Student: How does an antibody grip a site that mixes greasy side chains, positive charges and a glycine-rich tail offering mostly backbone? The target is a bacterial Ubiquitin Mut7-C domain-containing protein, possibly just one domain.

Target sequence: MRVQVRLHASLRKYLPPDALDDTVVVELKPGATVADAIAALRIPPNHAKIAVVDGKQSDLEAPLEEGQQLSLFPPLAGGC

Starting antibody Fv: VH: EVQLQQSGAELVRPGALVKLSCKASGFTITNNFIHWVKQRPEQGLELIGWILKQYDITIYDPKFQDKASITADTSSNTAYLQLSSLTSEDTAVYYCARTDDDESSYWGQGTTLTVSS VL: DIKMTQSPSSMSASLGESVTITCKASRDIDIFLSWYQQKPWKSPKTLIYYTDELMDGVPSRFSGSGSGQDYSLTISSLESDDTATYYCLQVDEEPRTFGSGTKLELK

Co-folded model of the target and the binder:
Amino acid sequence: MRVQVRLHASLRKYLPPDALDDTVVVELKPGATVADAIAALRIPPNHAKIAVVDGKQSDLEAPLEEGQQLSLFPPLAGGC
Amino acid sequence: EVQLQQSGAELVRPGALVKLSCKASGFTITNNFIHWVKQRPEQGLELIGWILKQYDITIYDPKFQDKASITADTSSNTAYLQLSSLTSEDTAVYYCARTDDDESSYWGQGTTLTVSS
Amino acid sequence: DIKMTQSPSSMSASLGESVTITCKASRDIDIFLSWYQQKPWKSPKTLIYYTDELMDGVPSRFSGSGSGQDYSLTISSLESDDTATYYCLQVDEEPRTFGSGTKLELK
Repeated sequence: MRVQVRLHASLRKYLPPDALDDTVVVELKPGATVADAIAALRIPPNHAKIAVVDGKQSDLEAPLEEGQQLSLFPPLAGGC
Repeated sequence: EVQLQQSGAELVRPGALVKLSCKASGFTITNNFIHWVKQRPEQGLELIGWILKQYDITIYDPKFQDKASITADTSSNTAYLQLSSLTSEDTAVYYCARTDDDESSYWGQGTTLTVSS
Repeated sequence: DIKMTQSPSSMSASLGESVTITCKASRDIDIFLSWYQQKPWKSPKTLIYYTDELMDGVPSRFSGSGSGQDYSLTISSLESDDTATYYCLQVDEEPRTFGSGTKLELK
């Protein structure tokens, strides 16, 4: 299955060089979770703290589905 | 130019409710993290919570879960902090602050709240 | 909650000196620590995020270091304008928690 992943703030360093709009398509096995998408992008597990799937906050253990949009935020996106 | 303009000082009685505002200019609050911070002279800084309105995410420190309500209005580009059941412990300066995707950070000027009988 | 133990609580130093302020977290927070400066009667200002990343416009005489549980802010070549209270903030875990602050006064 394919999921569009948008990376925010410091997580953008994990984007491929040719990514558009800070977004990459990630190919995953059926039943893969948000955490599996994070790992596929080689993002350290504790560096992506907030996940949004199709505009709604999601758990890192939540399963993904074909064609979903995933946005990931690091801790500093909320730094005061 | 980025600005966060906070509402004016408030003098209120115990048991009342107050709603403090934080109006943004130079950026859209909807896709930015807006934080609220409480400062009492001897207690330092405490994060009350934050909002990311784009996805309706609001997070509170458990100490403030039953005290504070954080909201945002996209049409007025304004974030709000509502404080209920006010006591003298709520007397403080309250700041709003923004963080964006470029790791930039900006703080409002603060609002002084005095809870006095 | 992660407790941040900041020290010292206050200090005095002379112009041109170097000072170090420390924060210790109650558990490993990776690199997720920020430093803030608050001058008297002013709003806080973010100095450093991710332990050692300076915000735009922050002079290079401010530096951060650390990992795990132990973090430091060093201010070299002190100027009178550095009179402020300094706070650390851990951003690894909600609720995010501040240190108690360090008041720095220039002699």

Tutor: The structures are predictions, and every binding change comes from a computational model's assessment of them, without measurement. Numbering runs sequentially along each chain. Antibody residues are marked heavy or light; all others belong to the target.

Student: What happens with light D30→T in CDR-L1 and light Y49→L in the framework?

Tutor: Predicted affinity falls. Light D30 hydrogen-bonds to target N46 and H47, whereas threonine holds only N46, which may explain the drop. Light Y49 has no steady contact, and leucine merely grazes A77.

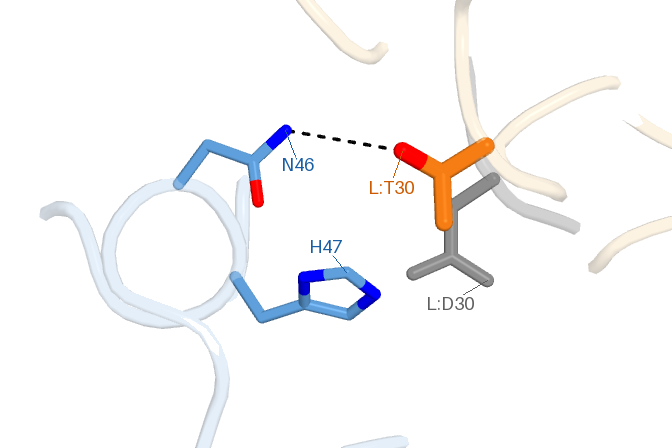
Light D30→T near target N46 and H47, with the old side chain gray, the new one orange and target residues blue. Only one of the repeated predictions is pictured each time, with dashes for its possible hydrogen bonds; only those that persist from model to model count as bonds in the text.

Student: And heavy D102→A in CDR-H3 with light F32→Q in CDR-L1?

Tutor: This candidate is predicted to bind far worse, and it cannot be placed reliably. Alanine cannot keep heavy D102's salt bridge to R12, and glutamine lacks the ring that light F32 lays against H47 and P75. Either loss could matter.

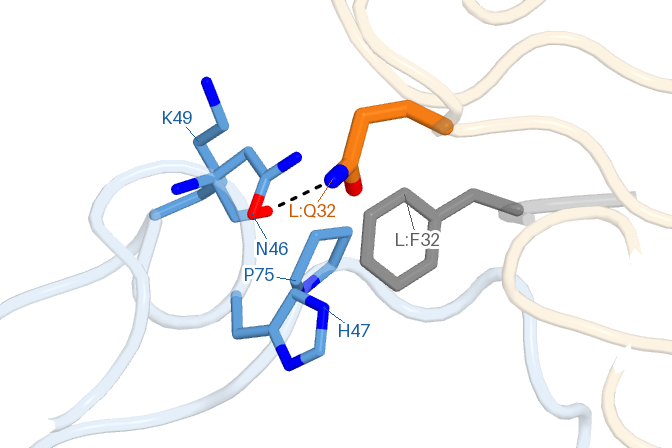
Light F32→Q with target N46, H47, K49 and P75.

Student: What about heavy Y55→H in CDR-H2 and heavy D101→R in CDR-H3?

Tutor: Predicted affinity decreases sharply. The antibody shifts, and histidine meets R6 and H8 instead of tyrosine's partners V52, G55 and F73. Arginine only brushes G79, giving up heavy D101's hydrogen bonds to H8 and R12. A positive charge plausibly suits this basic patch poorly.

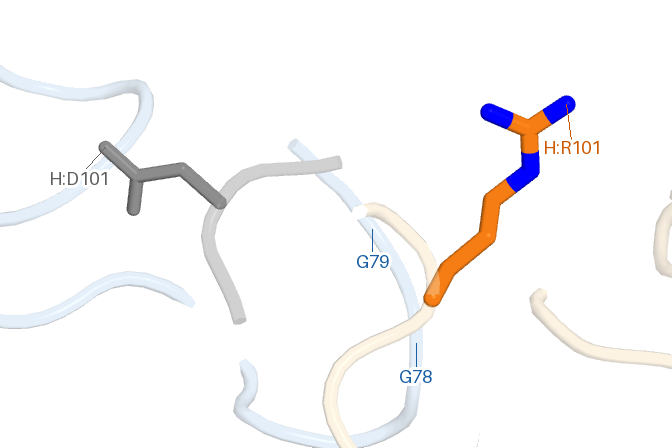
Heavy D101→R near target G78 and G79, with the old binder overlaid on the new pose.

Student: Suppose heavy D101→Y comes with light Y50→F in CDR-L2?

Tutor: The pair comes out far behind in the prediction. Its pose is uncertain, so the new contacts are unknown. Tyrosine may be too bulky beside H8, and phenylalanine lacks the hydroxyl for light Y50's hydrogen bond to S10.

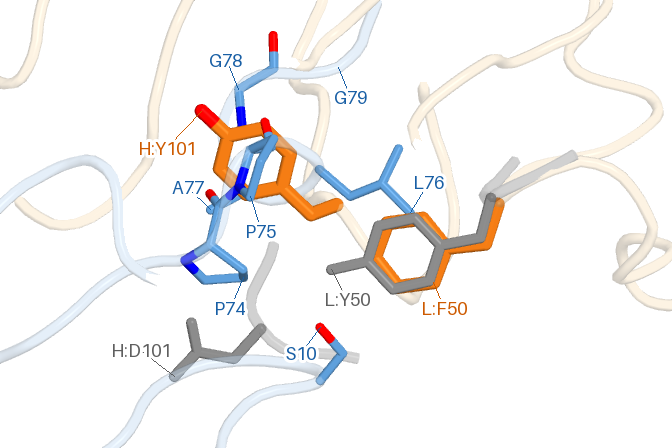
Heavy D101→Y and light Y50→F laid onto the earlier pose, with target S10 and P74 through G79.

Student: How about heavy T99→S in CDR-H3 and light V91→I in CDR-L3?

Tutor: Predicted affinity rises, making this the working design. Serine keeps threonine's hydrogen bond to the G79 backbone, while isoleucine rests on P75 and A77 instead of P75 and L76. The tail gains other partners: heavy H35 and heavy S105 bond to its backbone, and heavy L47 meets C80. It seems better seated, though neither change can be credited alone.

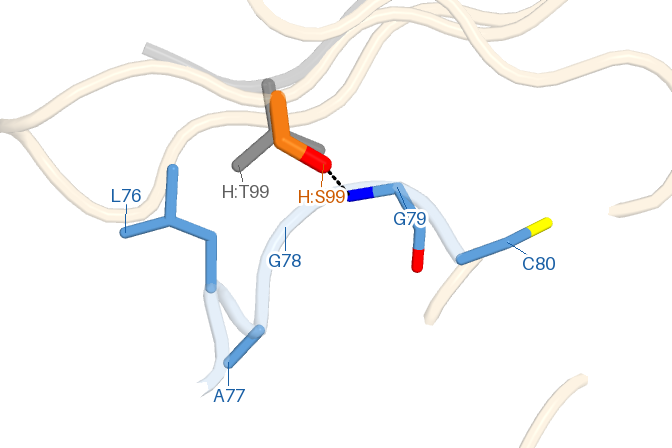
Heavy T99→S beside target L76 through C80.

Student: From there, what of heavy E103→G in CDR-H3 and light D92→N in CDR-L3?

Tutor: They are expected to reduce affinity greatly. Glycine loses the hydrogen bond to the S10 backbone. Asparagine still bonds to K49, but forfeits the salt bridge and a bond to N46. Heavy D101 also releases H8 and R12, perhaps because glycine loosens its loop.

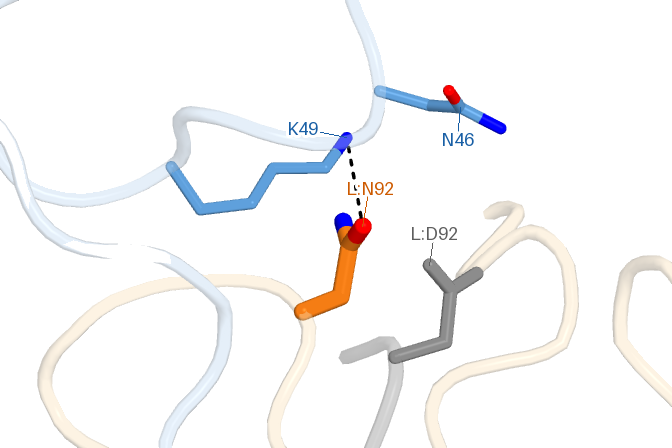
Light D92→N with target N46 and K49.

Student: And heavy F33→M in CDR-H1 with heavy I57→T in CDR-H2?

Tutor: Predicted affinity falls steeply, and no dependable pose emerges. In the working design, heavy F33 covers I50, F73 and L76, and heavy I57 leans on Q57. A flexible chain and a smaller polar one may fill those spaces poorly.

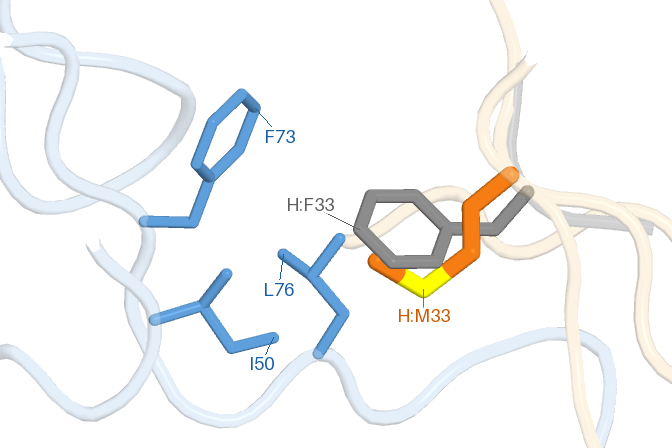
Heavy F33→M among target I50, F73 and L76.

Student: What do two tyrosines do, heavy D102→Y and light F32→Y?

Tutor: The candidate is predicted to bind much worse. Light Y32 retains the packing on H47 and P75 and adds a hydrogen bond to H47. Heavy Y102, however, only lies against R12, so the missing salt bridge is the likelier cause.

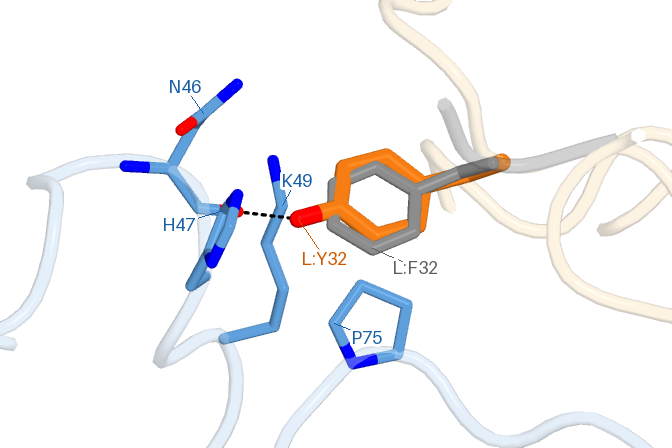
Light F32→Y with target N46, H47, K49 and P75.

Student: What if heavy F33→M is paired with light L89→N in CDR-L3?

Tutor: Predicted affinity decreases. Methionine keeps L76 but loses I50 and F73, and asparagine scarcely reaches C80, where leucine packs. New heavy-chain bonds to the tail apparently cannot repay the lost hydrophobic contact.

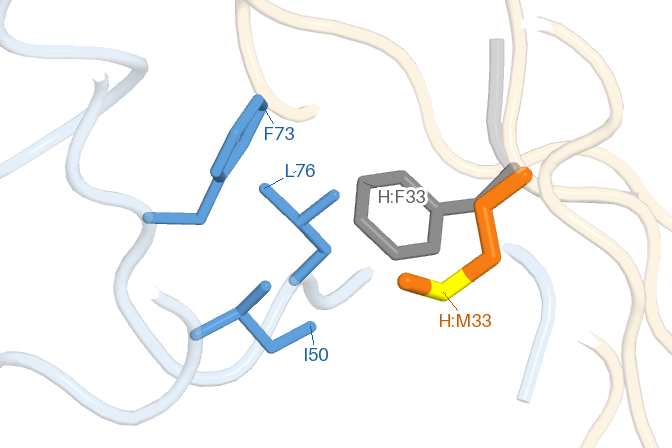
Heavy F33→M beside target I50, F73 and L76.

Student: And heavy L52→M in CDR-H2 with heavy D102→M?

Tutor: That lands far behind in the prediction. Heavy M52 loses leucine's contact with F73, and heavy M102 trades the R12 salt bridge for glancing contact with A9 and A77. This again suggests the charge matters, although no candidate changes it alone.

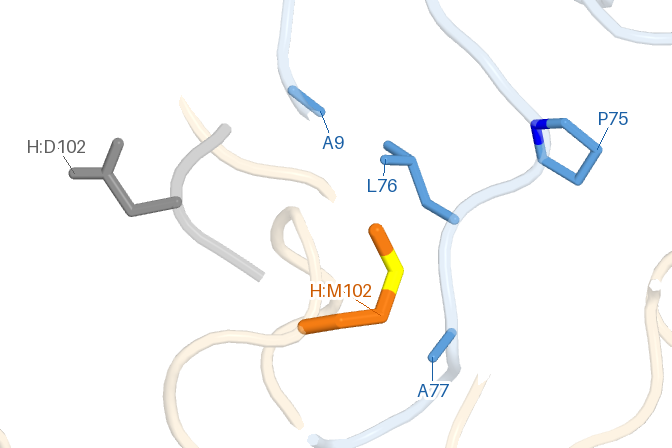
Heavy D102→M near target A9 and P75 through A77, with the old binder overlaid on the new pose.

Student: How do light F32→W and light D92→N fare?

Tutor: They are expected to reduce affinity. Tryptophan stays on H47 and P75 and bonds to the N46 backbone, but asparagine holds K49 only through its own backbone. The lost salt bridge, along with light D30's lost bond to H47, may outweigh the gain.

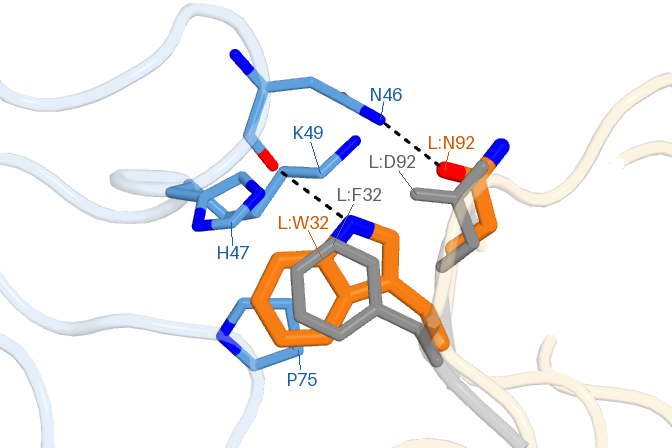
Light F32→W and D92→N with target N46, H47, K49 and P75.

Student: What about heavy R98→Q and heavy S105→A, both in CDR-H3?

Tutor: Predicted affinity increases, and both join the working design. Where arginine only skims G78 and G79, glutamine makes a backbone-to-backbone hydrogen bond with G79. Alanine gives up serine's bond to G78 but stays against it. Heavy S99 gains a bond to the A77 backbone, while heavy E103 loses its bond to S10. Since glutamine binds through its backbone, the benefit may lie in how the loop fits the tail.

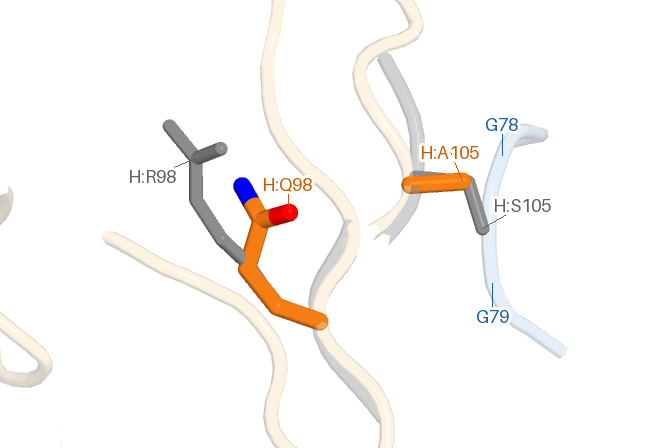
Heavy R98→Q and S105→A beside target G78 and G79.

Student: On that background, what of heavy Y55→L and heavy D101→S?

Tutor: Predicted affinity drops a long way. Leucine leaves the V52, G55 and F73 patch and hardly touches R6, H8 and S71. Serine only grazes A9 and R12, losing aspartate's hydrogen bonds to those and H8. Both replacements may lack the necessary reach.

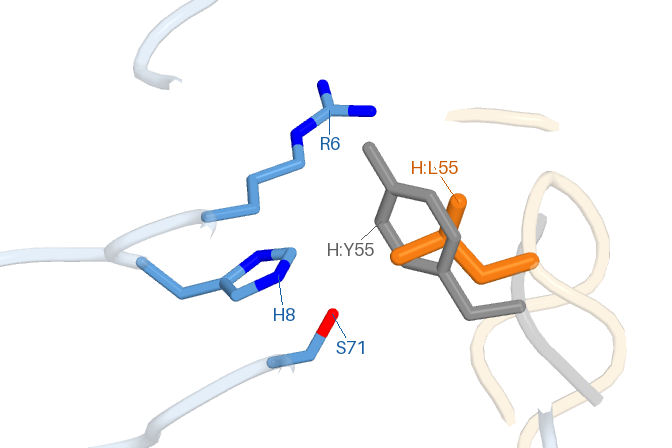
Heavy Y55→L near target R6, H8 and S71, with the old binder overlaid on the new pose.

Student: And light L89→I with light I91→P?

Tutor: These are predicted to bind far worse. Packing on C80 and P75, respectively, gives way to faint contact with C80 and L76, and the antibody shifts. Proline's constrained backbone and isoleucine's branching near the main chain may distort CDR-L3.

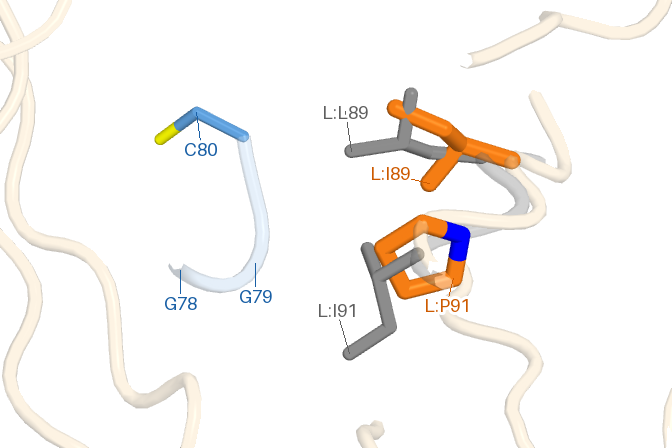
Light L89→I and I91→P near target G78 through C80, with the old binder overlaid on the new pose.

Student: What comes of heavy D101→N and light Y49→G?

Tutor: A large decrease in predicted affinity. The pose moves, and asparagine keeps only its backbone bond to R12, losing H8 and A9. Light Y49 rests on A77 in the working design, and glycine removes that support. Asparagine's similar size hints that aspartate's charge matters, but the missing ring could also be responsible.

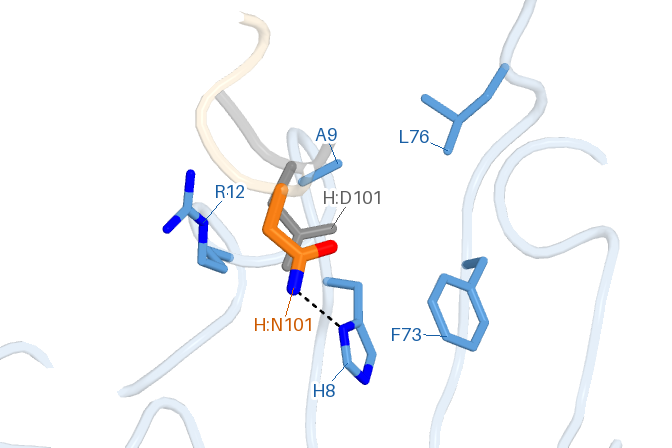
Heavy D101→N with target H8, A9, R12, F73 and L76.

Student: Which design comes out best overall?

Tutor: The one carrying heavy R98→Q, T99→S and S105→A plus light V91→I. It is predicted to bind far better than the start, with a confidently modelled interface.

Its sequence: VH: EVQLQQSGAELVRPGALVKLSCKASGFTITNNFIHWVKQRPEQGLELIGWILKQYDITIYDPKFQDKASITADTSSNTAYLQLSSLTSEDTAVYYCAQSDDDESAYWGQGTTLTVSS VL: DIKMTQSPSSMSASLGESVTITCKASRDIDIFLSWYQQKPWKSPKTLIYYTDELMDGVPSRFSGSGSGQDYSLTISSLESDDTATYYCLQIDEEPRTFGSGTKLELK

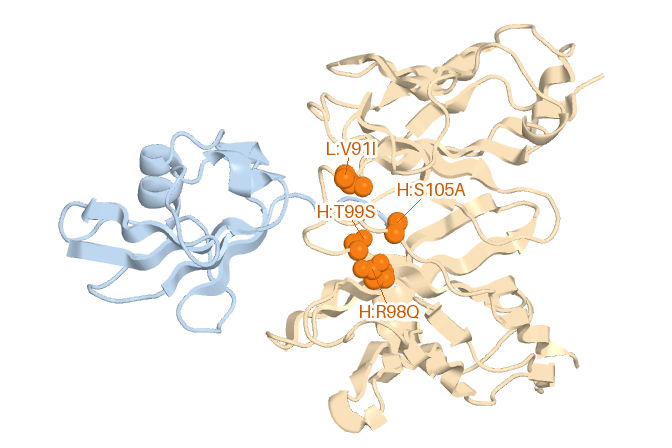
The final complex, with the target pale blue, the binder pale orange and the changed side chains as orange spheres.

Student: So what does this target want from a binder?

Tutor: The predictions favor a close fit around the target's tail, P75 through C80: small side chains at heavy 99 and 105, backbone hydrogen bonding from heavy Q98, and aliphatic packing from light L89 and light I91. They favor rings at heavy 33 and 55, with leucine at heavy 52, over the I50, V52 and F73 patch, and another ring at light 32 against H47 and P75. Aspartates suit the polar and basic residues, with heavy 101 at H8, heavy 102 at R12, light 92 at K49 and light 30 at N46 and H47.

Because the changes come in pairs, each position's role is an inference. Still, the predictions argue against neutralizing those acids, trading the rings for non-aromatic side chains, or putting glycine or proline into the contacting loops.